User: My target is a DUF6894 domain-containing protein from Sphingomonas: MSRYHFHLSSGHETRDEEGTDLDSLQEARCYAVRMIAEVLCTSPQRYWENECYRITVADDTGLTLFMVEMNSTDAAALGPKG

The starting design is an antibody Fv: VH: QVQLQESGPGLVAPSQSLSITCTVSGFSLTLFVVNWVRQPPGKGLEWLGMILYLSITEYNSALKSRLSISKDNSKSQVFLKMNSLHTDDTARYYCARAILFVLEYWGQGTTLTVSS VL: DIVLTQSPASLSASVGETVTITCRASGNIHGMLAWYQQKQGKSPQLLVYYADNLADGVPSRFSGSGSGTQYSLKINSLQPEDFGSYYCQHSFGLPWTFGGGTKLEIK

The two are predicted to dock like this:
């Protein structure tokens, strides 16, 4: 069991100072994906303002272990006017 | 096992404030979203709001001006505060754990009566 | 806000009967619908999530179906423990809302 910190970047940095104890790195990867999905889909108009959202997962020393990024790009069909 | 338990004042006078505590066990508040739901006597369910990862909060817009949700991850506690109580706020108040937009575990609820 | 309309508001049935409860949404909720059972004096309990997935421990006589704006909960071969209230709830965007409920009573 190790402690992982899940920092959110969406144009604004929100740091996870407390962290969470998990049994494995694969568990940490799964939670990072879930956190992105739940934040973005809770209120898309409020949270879907940028094309890139990132969870940076770090250990207790602050060493980055991995990142999960979600990127979205509007297709030309939506046009410059939106 | 996953458990949620609400505790609150029971009886409060109008215009005062409510504070209810949801104490959880069997899971970490840093990994799950907790919701507040209320049920007036003999009536249906009303979603009040949620507290997400990193203490991000969302509220039912009809009640937003009077609600505040917070948590203390180290104490395994979620707090609901509501100001300017009316008799219409008389209800059973539940906390419930959500995962991927599903309210899978509910507390037993605590009854609030707002009466002069 | 998406309004969920449950039908019927109340229903009387006998043990062994099959009943269907419906939930109509005022806008497309894309299958983001759950069903809860609430027995008298108890908290709600999850029965079905994402329209048609049974929660763990829920008997197979319960089933959910639907898409878009129209959803149903079916209870085959009613048992004495199935009497109580049933609520649908959507989680497609905020606010999350519940249907008005269906009270299922023993005939």
């Amino acid at each position: 069991m190790s402690r992982y910190h899940f920092h959110l970047s969406s144009g604004h940095e929100t740091r996870d100072e407390e962290g969470t104890d998990l049994d494995s790195l694969q568990e940490a990867r799964c939670y990072a994906v879930r956190m992105i999905a739940e934040v973005l889909c809770t209120s898309p108009q409020r949270y879907w303002e940028n094309e890139c959202y990132r969870i940076t997962v770090a250990d207790d020393t602050g060493l980055t272990l991995f990142m999960v990024e979600m990127n979205s790009t509007d297709a030309a069909a939506l046009g410059p006017k939106g | 096992q996953v458990q949620l338990q609400e505790s609150g004042p029971g009886l409060v006078a109008p215009s005062q404030s409510l504070s209810i505590t949801c104490t959880v066990s069997g899971f970490s508040l840093t990994l799950f979203v907790v919701n507040w739901v209320r049920q007036p006597p003999g009536k249906g369910l009303e979603w009040l709001g949620m507290i997400l990862y990193l203490s991000i909060t969302e509220y039912n817009s009809a009640l937003k001006s009077r609600l505040s949700i917070s948590k203390d991850n180290s104490k395994s506690q979620v707090f609901l505060k509501m100001n300017s109580l009316h008799t219409d706020d008389t209800a059973r108040y539940y906390c419930a754990r959500a995962i991927l937009f599903v309210l899978e575990y509910w507390g037993q609820g605590t009854t609030l009566t707002v009466s002069s | 806000d998406i309004v969920l309309t449950q039908s019927p508001a109340s229903l009387s049935a006998s043990v062994g009967e099959t009943v269907t409860i419906t939930c109509r949404a005022s806008g497309n909720i894309h299958g983001m619908l759950a069903w809860y059972q609430q027995k008298q004096g108890k908290s709600p309990q999850l029965l079905v999530y994402y329209a048609d997935n049974l929660a763990d421990g829920v008997p197979s006589r319960f089933s959910g179906s639907g898409s878009g704006t129209q959803y149903s909960l079916k209870i085959n071969s009613l048992q004495p423990e199935d009497f109580g209230s049933y609520y649908c709830q959507h989680s497609f965007g905020l606010p999350w809302t519940f249907g008005g409920g269906t009270k299922l009573e023993i005939k």

How does it sit on the target?

Reply: Mostly through VH. In CDR-H1, Thr30 and Leu31 lie by target Thr20. In CDR-H2, Tyr53 hydrogen-bonds to target Arg34 and Glu38, and Glu58 forms a salt bridge with target Arg46. CDR-H3 rests along the target helix from Arg34 to Cys41, while VL Leu94 touches target Thr42. Numbering is sequential along each chain. The complexes are models, and every binding outcome is predicted from them rather than measured.

User: What do VH Leu31Ser, Leu52Ser and Tyr53Lys do together? Leu31 touches target Thr20, Leu22 and Tyr31, Leu52 meets Thr42, and Tyr53 lies against Met35 and Glu38.

Reply: The design is predicted to bind far worse, and no reliable pose emerges. The serines probably give up hydrophobic contact, and lysine may be unwelcome near target Arg34.

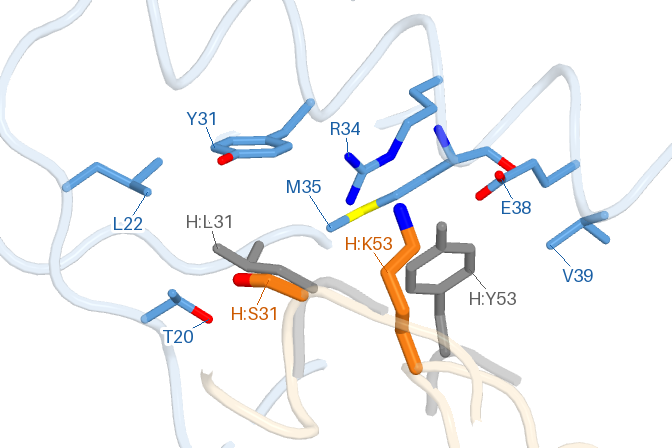
VH Tyr53Lys and Leu31Ser overlaid on the earlier pose near target Tyr31, Arg34 and Glu38, with old side chains gray, new ones orange and target residues blue. Only one of the repeated predictions is pictured each time, with dashes for its possible hydrogen bonds; the discussion ignores those that don't recur across predictions.

User: What about VH Phe32Leu, Ile56Pro and Phe101Gly? Phe32 grazes target Arg34, Ile56 touches Val39, and Phe101 covers Glu38 and Cys41.

Reply: The modelled interaction gets weaker. The pose is uncertain, but glycine removes a ring from the helix surface and proline could distort CDR-H2.

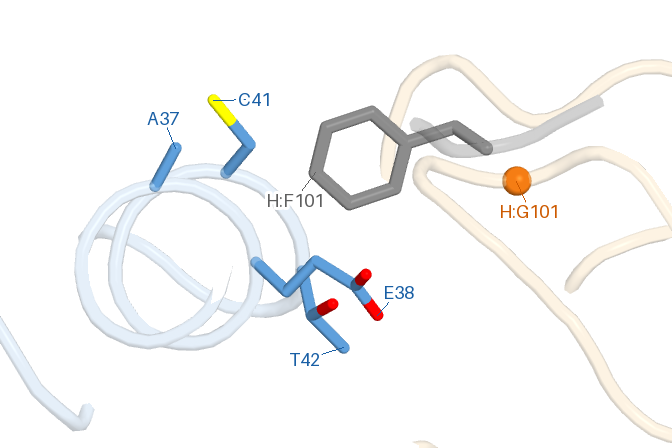
VH Phe101Gly beside target Glu38, Cys41 and Thr42.

User: And VH Thr30Met, Leu31Trp and Tyr53Ser? Thr30 hydrogen-bonds to target Thr20, while the other two both reach Arg34.

Reply: This is a poorer predicted binder, with no dependable placement. Lost hydrogen bonds or crowding by tryptophan could each contribute.

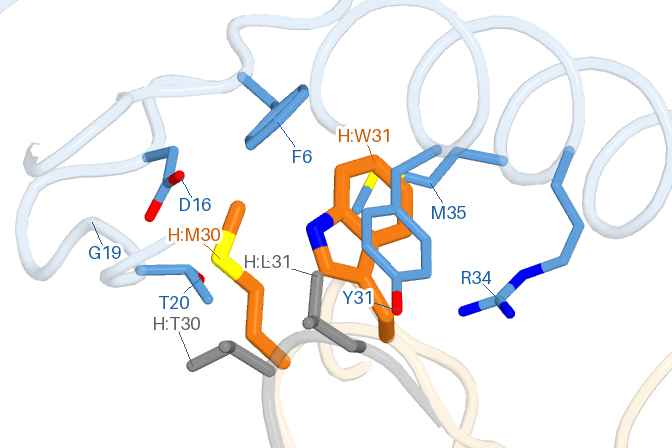
VH Leu31Trp and Thr30Met overlaid on the earlier pose near target Thr20 and Tyr31.

User: Suppose we combine VH Tyr53Trp, Leu100Lys and Phe101Thr, at positions that all contact target Glu38?

Reply: That is expected to reduce affinity. The new contacts are unresolved, though lysine may repel target Arg34 and threonine offers less surface than phenylalanine. Tryptophan's own effect can't be separated out.

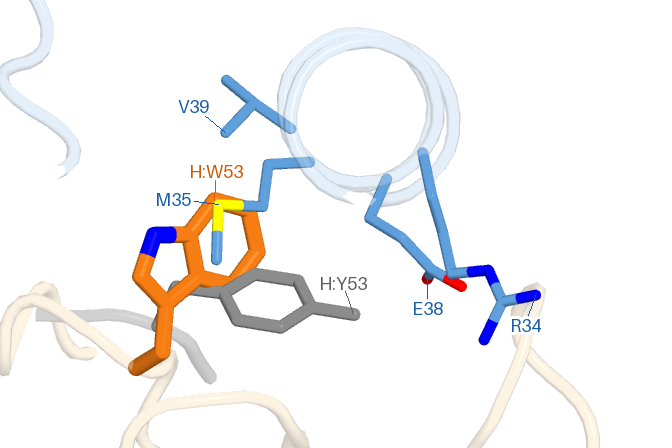
VH Tyr53Trp beside target Arg34, Met35 and Glu38.

User: VH Ile99 leans on target Arg34. What does Ile99Asp do alone?

Reply: It is predicted to bind worse, and the model settles on no clear pose. Although aspartate could pair with arginine, nonpolar contact with that long side chain seems more useful here.

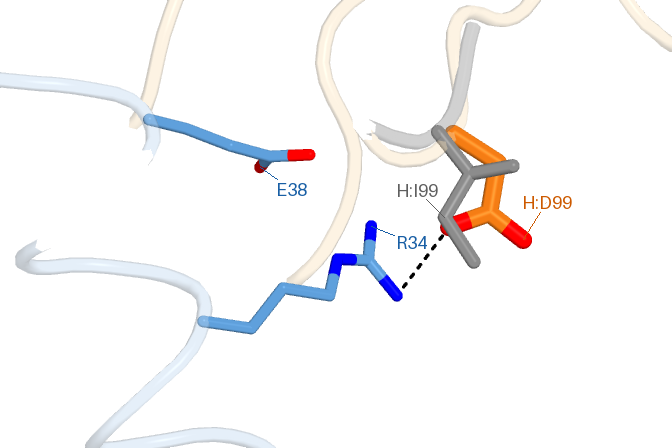
VH Ile99Asp near target Arg34 and Glu38.

User: And VH Leu100Gly? The leucine touches target Arg34, and its backbone hydrogen-bonds to Glu38.

Reply: The modelled interaction weakens, so the start remains the best design so far. The geometry is uncertain, but glycine probably sacrifices packing and loosens the loop.

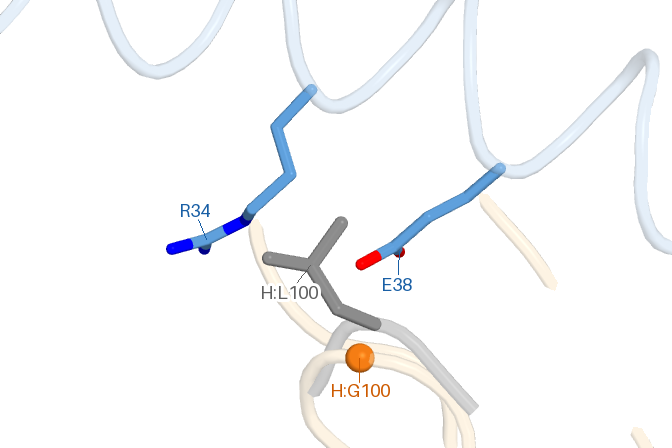
VH Leu100Gly near target Arg34 and Glu38.

User: How about VH Thr30His, Leu31Met and Tyr53Trp? The old residues hydrogen-bond to target Thr20, Arg34 and Glu38.

Reply: This is predicted to bind better and becomes the best design so far. His30 hydrogen-bonds to target Asp16 and lies along Glu18 to Thr20. Met31 keeps the backbone bond to target Arg34 and reaches Phe6 and Met35. Trp53 trades hydrogen bonds for packing against target Leu8, Met35, Val39 and Ile55.

Broader hydrophobic coverage plausibly outweighs the losses, which include VH Leu52 against target Thr42 and VH Leu100's packing against Glu38. The credit belongs to the trio.

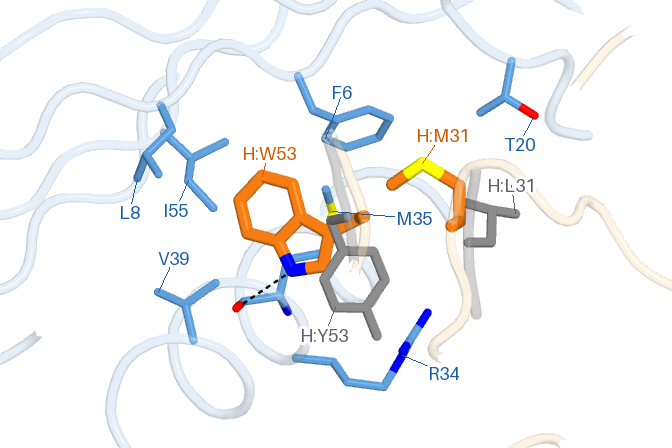
VH Leu31Met and Tyr53Trp among target Phe6, Leu8, Met35 and Val39.

User: From there, what do VH His30Thr, Met31Leu and Trp53Pro do to those contacts around target Asp16, Phe6 and Met35?

Reply: The design is far inferior by the score and has no trustworthy pose. Two mutations merely restore starting residues, which casts suspicion on proline: it removes the aromatic ring and constrains the backbone.

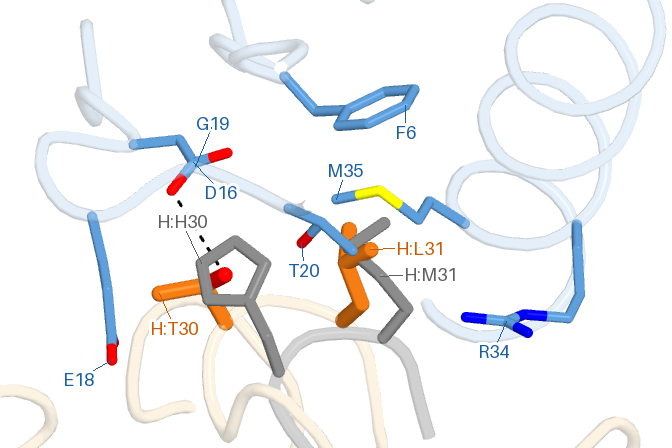
VH Met31Leu and His30Thr near target Phe6, Asp16 and Thr20.

User: What about VL Gly31Ser, in CDR-L1, where glycine has no lasting target contact?

Reply: Predicted binding is about the same, and the mutation isn't kept. VH Glu58 gains packing against target Tyr47, but the serine itself makes no consistent contact, which may explain the indifference.

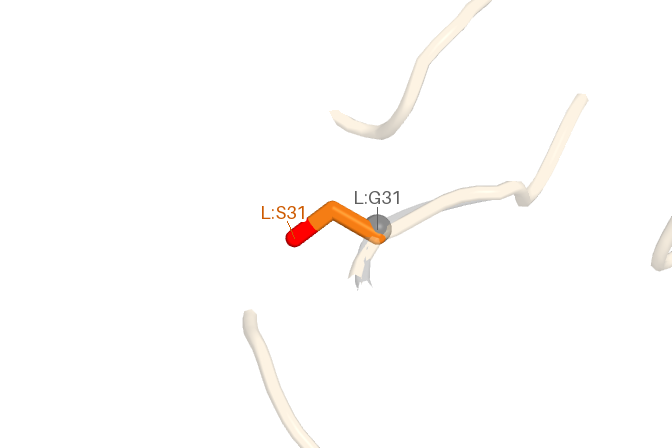
VL Gly31Ser, with no target residue near enough to draw.

User: VH Ser28 hydrogen-bonds to target Thr20 in the best design so far. What does Ser28Glu do?

Reply: It is expected to reduce affinity. The hydrogen bond disappears and glutamate sits near target Asp21. That loss and the likely repulsion seem to outweigh a new contact between VH Trp53 and target Phe6.

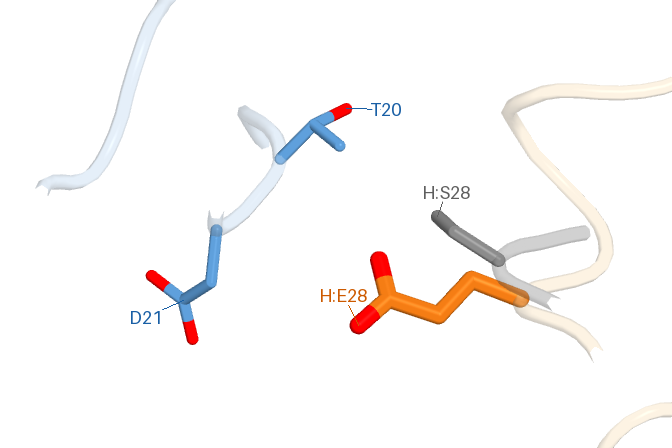
VH Ser28Glu beside target Thr20 and Asp21.

User: And VH Met31Val, Phe32Asp and Leu100Tyr? All three old residues contact target Arg34, and the first two also touch Tyr31.

Reply: The modelled interaction gets much weaker, leaving the pose undefined. Valine may lack methionine's reach, aspartate puts charge where a ring packed, and tyrosine may crowd the helix.

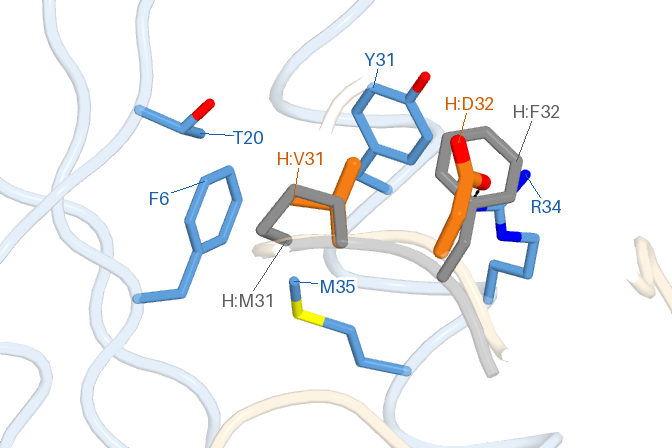
VH Met31Val and Phe32Asp near target Phe6, Tyr31 and Arg34.

User: What of VH Phe32Tyr, Trp53His and Ile56Tyr? Phe32 rests on target Tyr31 and Arg34, Trp53 covers the patch around Met35, and Ile56 only brushes Val39 and Tyr47.

Reply: This is a far better predicted binder and becomes the best design so far. His53 hydrogen-bonds to target Tyr31 and Glu38 while still touching Met35 and Val39. Tyr56 lies against target Leu8 and Tyr47 and hydrogen-bonds to Thr14, whereas Tyr32 only skims Arg34.

Nearby, VH His30 gains a backbone hydrogen bond with target Tyr31, VH Met31 exchanges target Phe6 for Leu22, and VH Leu52 regains Thr42. Perhaps the smaller ring at VH 53 satisfies the helix's polar groups while the larger one at 56 takes over target Leu8, though no mutation is isolated.

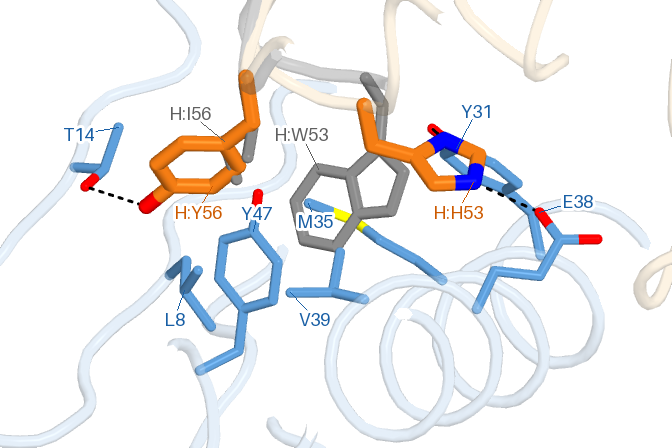
VH Trp53His and Ile56Tyr among target Leu8, Thr14, Tyr31, Glu38 and Tyr47.

User: How do VH His30Ser, His53Arg and Glu58Met fare? The old residues bond to target Asp16, to Tyr31 and Glu38, and to Arg46 and Tyr47, respectively.

Reply: The design is predicted to bind far worse. No convincing pose shows why, but methionine cannot keep the salt bridge, and arginine may be too long for the histidine's site.

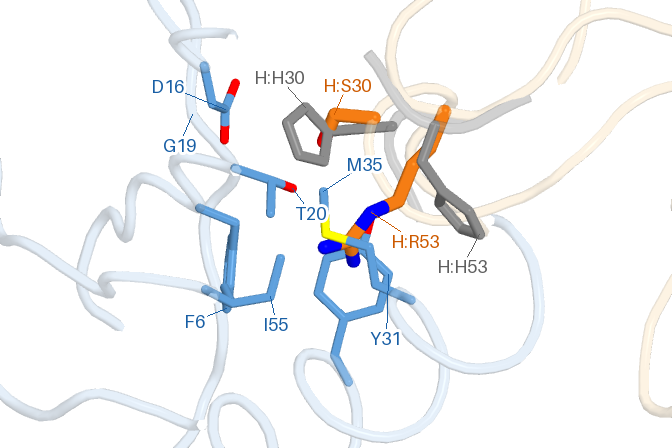
VH His53Arg and His30Ser overlaid on the earlier pose near target Asp16, Tyr31 and Met35.

User: And VH Tyr32Arg, Tyr56Arg and Leu100Ile? Tyr32 and Leu100 border target Arg34, while Tyr56 spans Leu8, Thr14 and Tyr47.

Reply: That is far inferior by the score, and its contacts can't be assigned. One arginine may repel target Arg34, while the other probably suits the hydrophobic surface at Leu8 poorly.

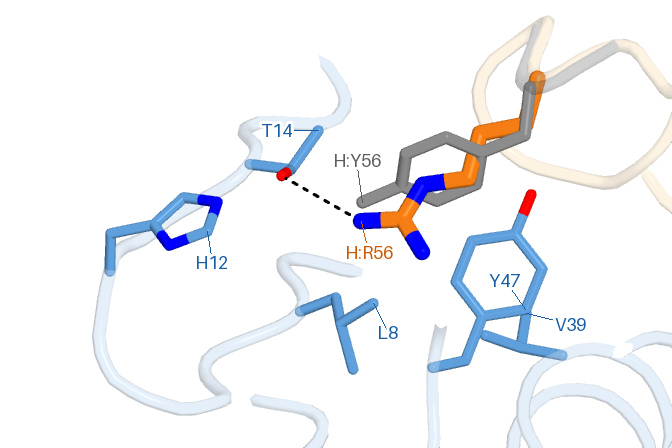
VH Tyr56Arg near target Leu8, Thr14 and Tyr47.

User: What about VH Leu54Trp, Glu58Ala and Leu100Asp? Leu54 nestles among target Leu8, Thr14, Asp16 and Met35, Glu58 pairs with Arg46, and Leu100 lies on Arg34.

Reply: They are expected to reduce affinity sharply. Without a reliable pose, I can only suggest crowding by tryptophan, the missing salt bridge and an acid placed near target Glu38.

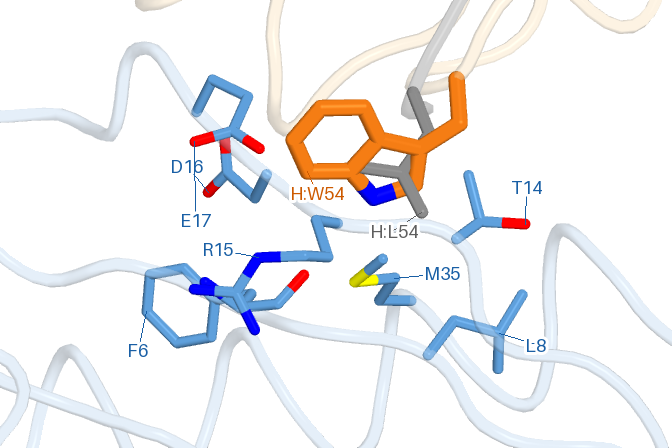
VH Leu54Trp overlaid on the earlier pose near target Leu8, Thr14, Asp16 and Met35.

User: VL His30 has no persistent target contact. What does His30Asn do?

Reply: The modelled interaction gets stronger, and the mutation is kept. Asparagine makes no persistent contact either, so the contacts don't explain the gain.

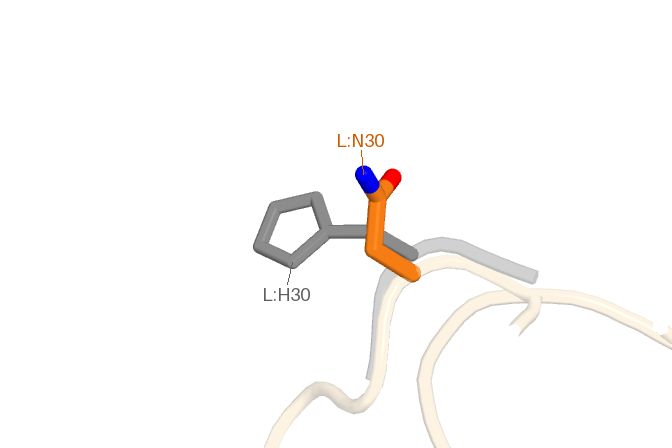
VL His30Asn, with no target residue near enough to draw.

User: Which design is best overall?

Reply: The one carrying VH Thr30His, Leu31Met, Phe32Tyr, Tyr53His and Ile56Tyr, plus VL His30Asn. It is predicted to bind far better than the start, with a confidently modelled interface.

Its sequence is: VH: QVQLQESGPGLVAPSQSLSITCTVSGFSLHMYVVNWVRQPPGKGLEWLGMILHLSYTEYNSALKSRLSISKDNSKSQVFLKMNSLHTDDTARYYCARAILFVLEYWGQGTTLTVSS VL: DIVLTQSPASLSASVGETVTITCRASGNINGMLAWYQQKQGKSPQLLVYYADNLADGVPSRFSGSGSGTQYSLKINSLQPEDFGSYYCQHSFGLPWTFGGGTKLEIK

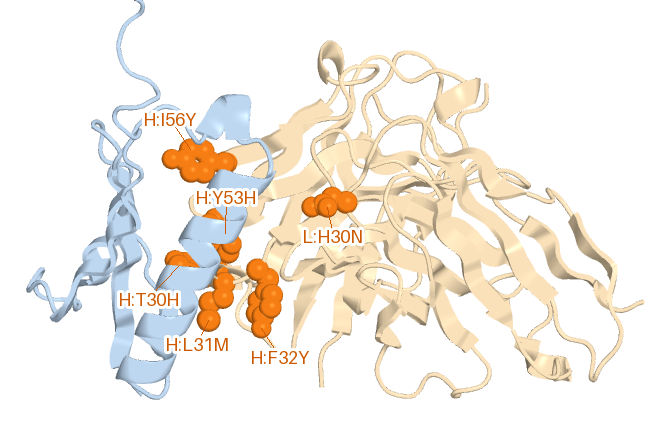
The whole final complex, with the target pale blue, the binder pale orange and side chains that differ from the start as orange spheres.

User: So what does this target want from a binder?

Reply: The predictions favor a VH-led interface with hydrophobic packing edged by hydrogen bonds. In CDR-H1, that means a small polar Ser28 for target Thr20, His30 for Asp16, and flexible, nonpolar Met31 against Leu22 and Tyr31.

In CDR-H2, they favor compact His53 bonding to target Tyr31 and Glu38, Leu54 and Tyr56 covering the surface around target Leu8, and acidic Glu58 facing Arg46. In CDR-H3, they favor hydrophobic Ile99, Leu100 and Phe101 along the target helix, even beside its charged residues.

Single mutations argue against glutamate at VH 28, aspartate at 99 and glycine at 100, and support asparagine at VL 30 for reasons unknown. The other preferences rest on grouped mutations and are less certain, as is the advice to avoid proline or long positive side chains at VH 53 and 56, and charge at VH 32 and 100.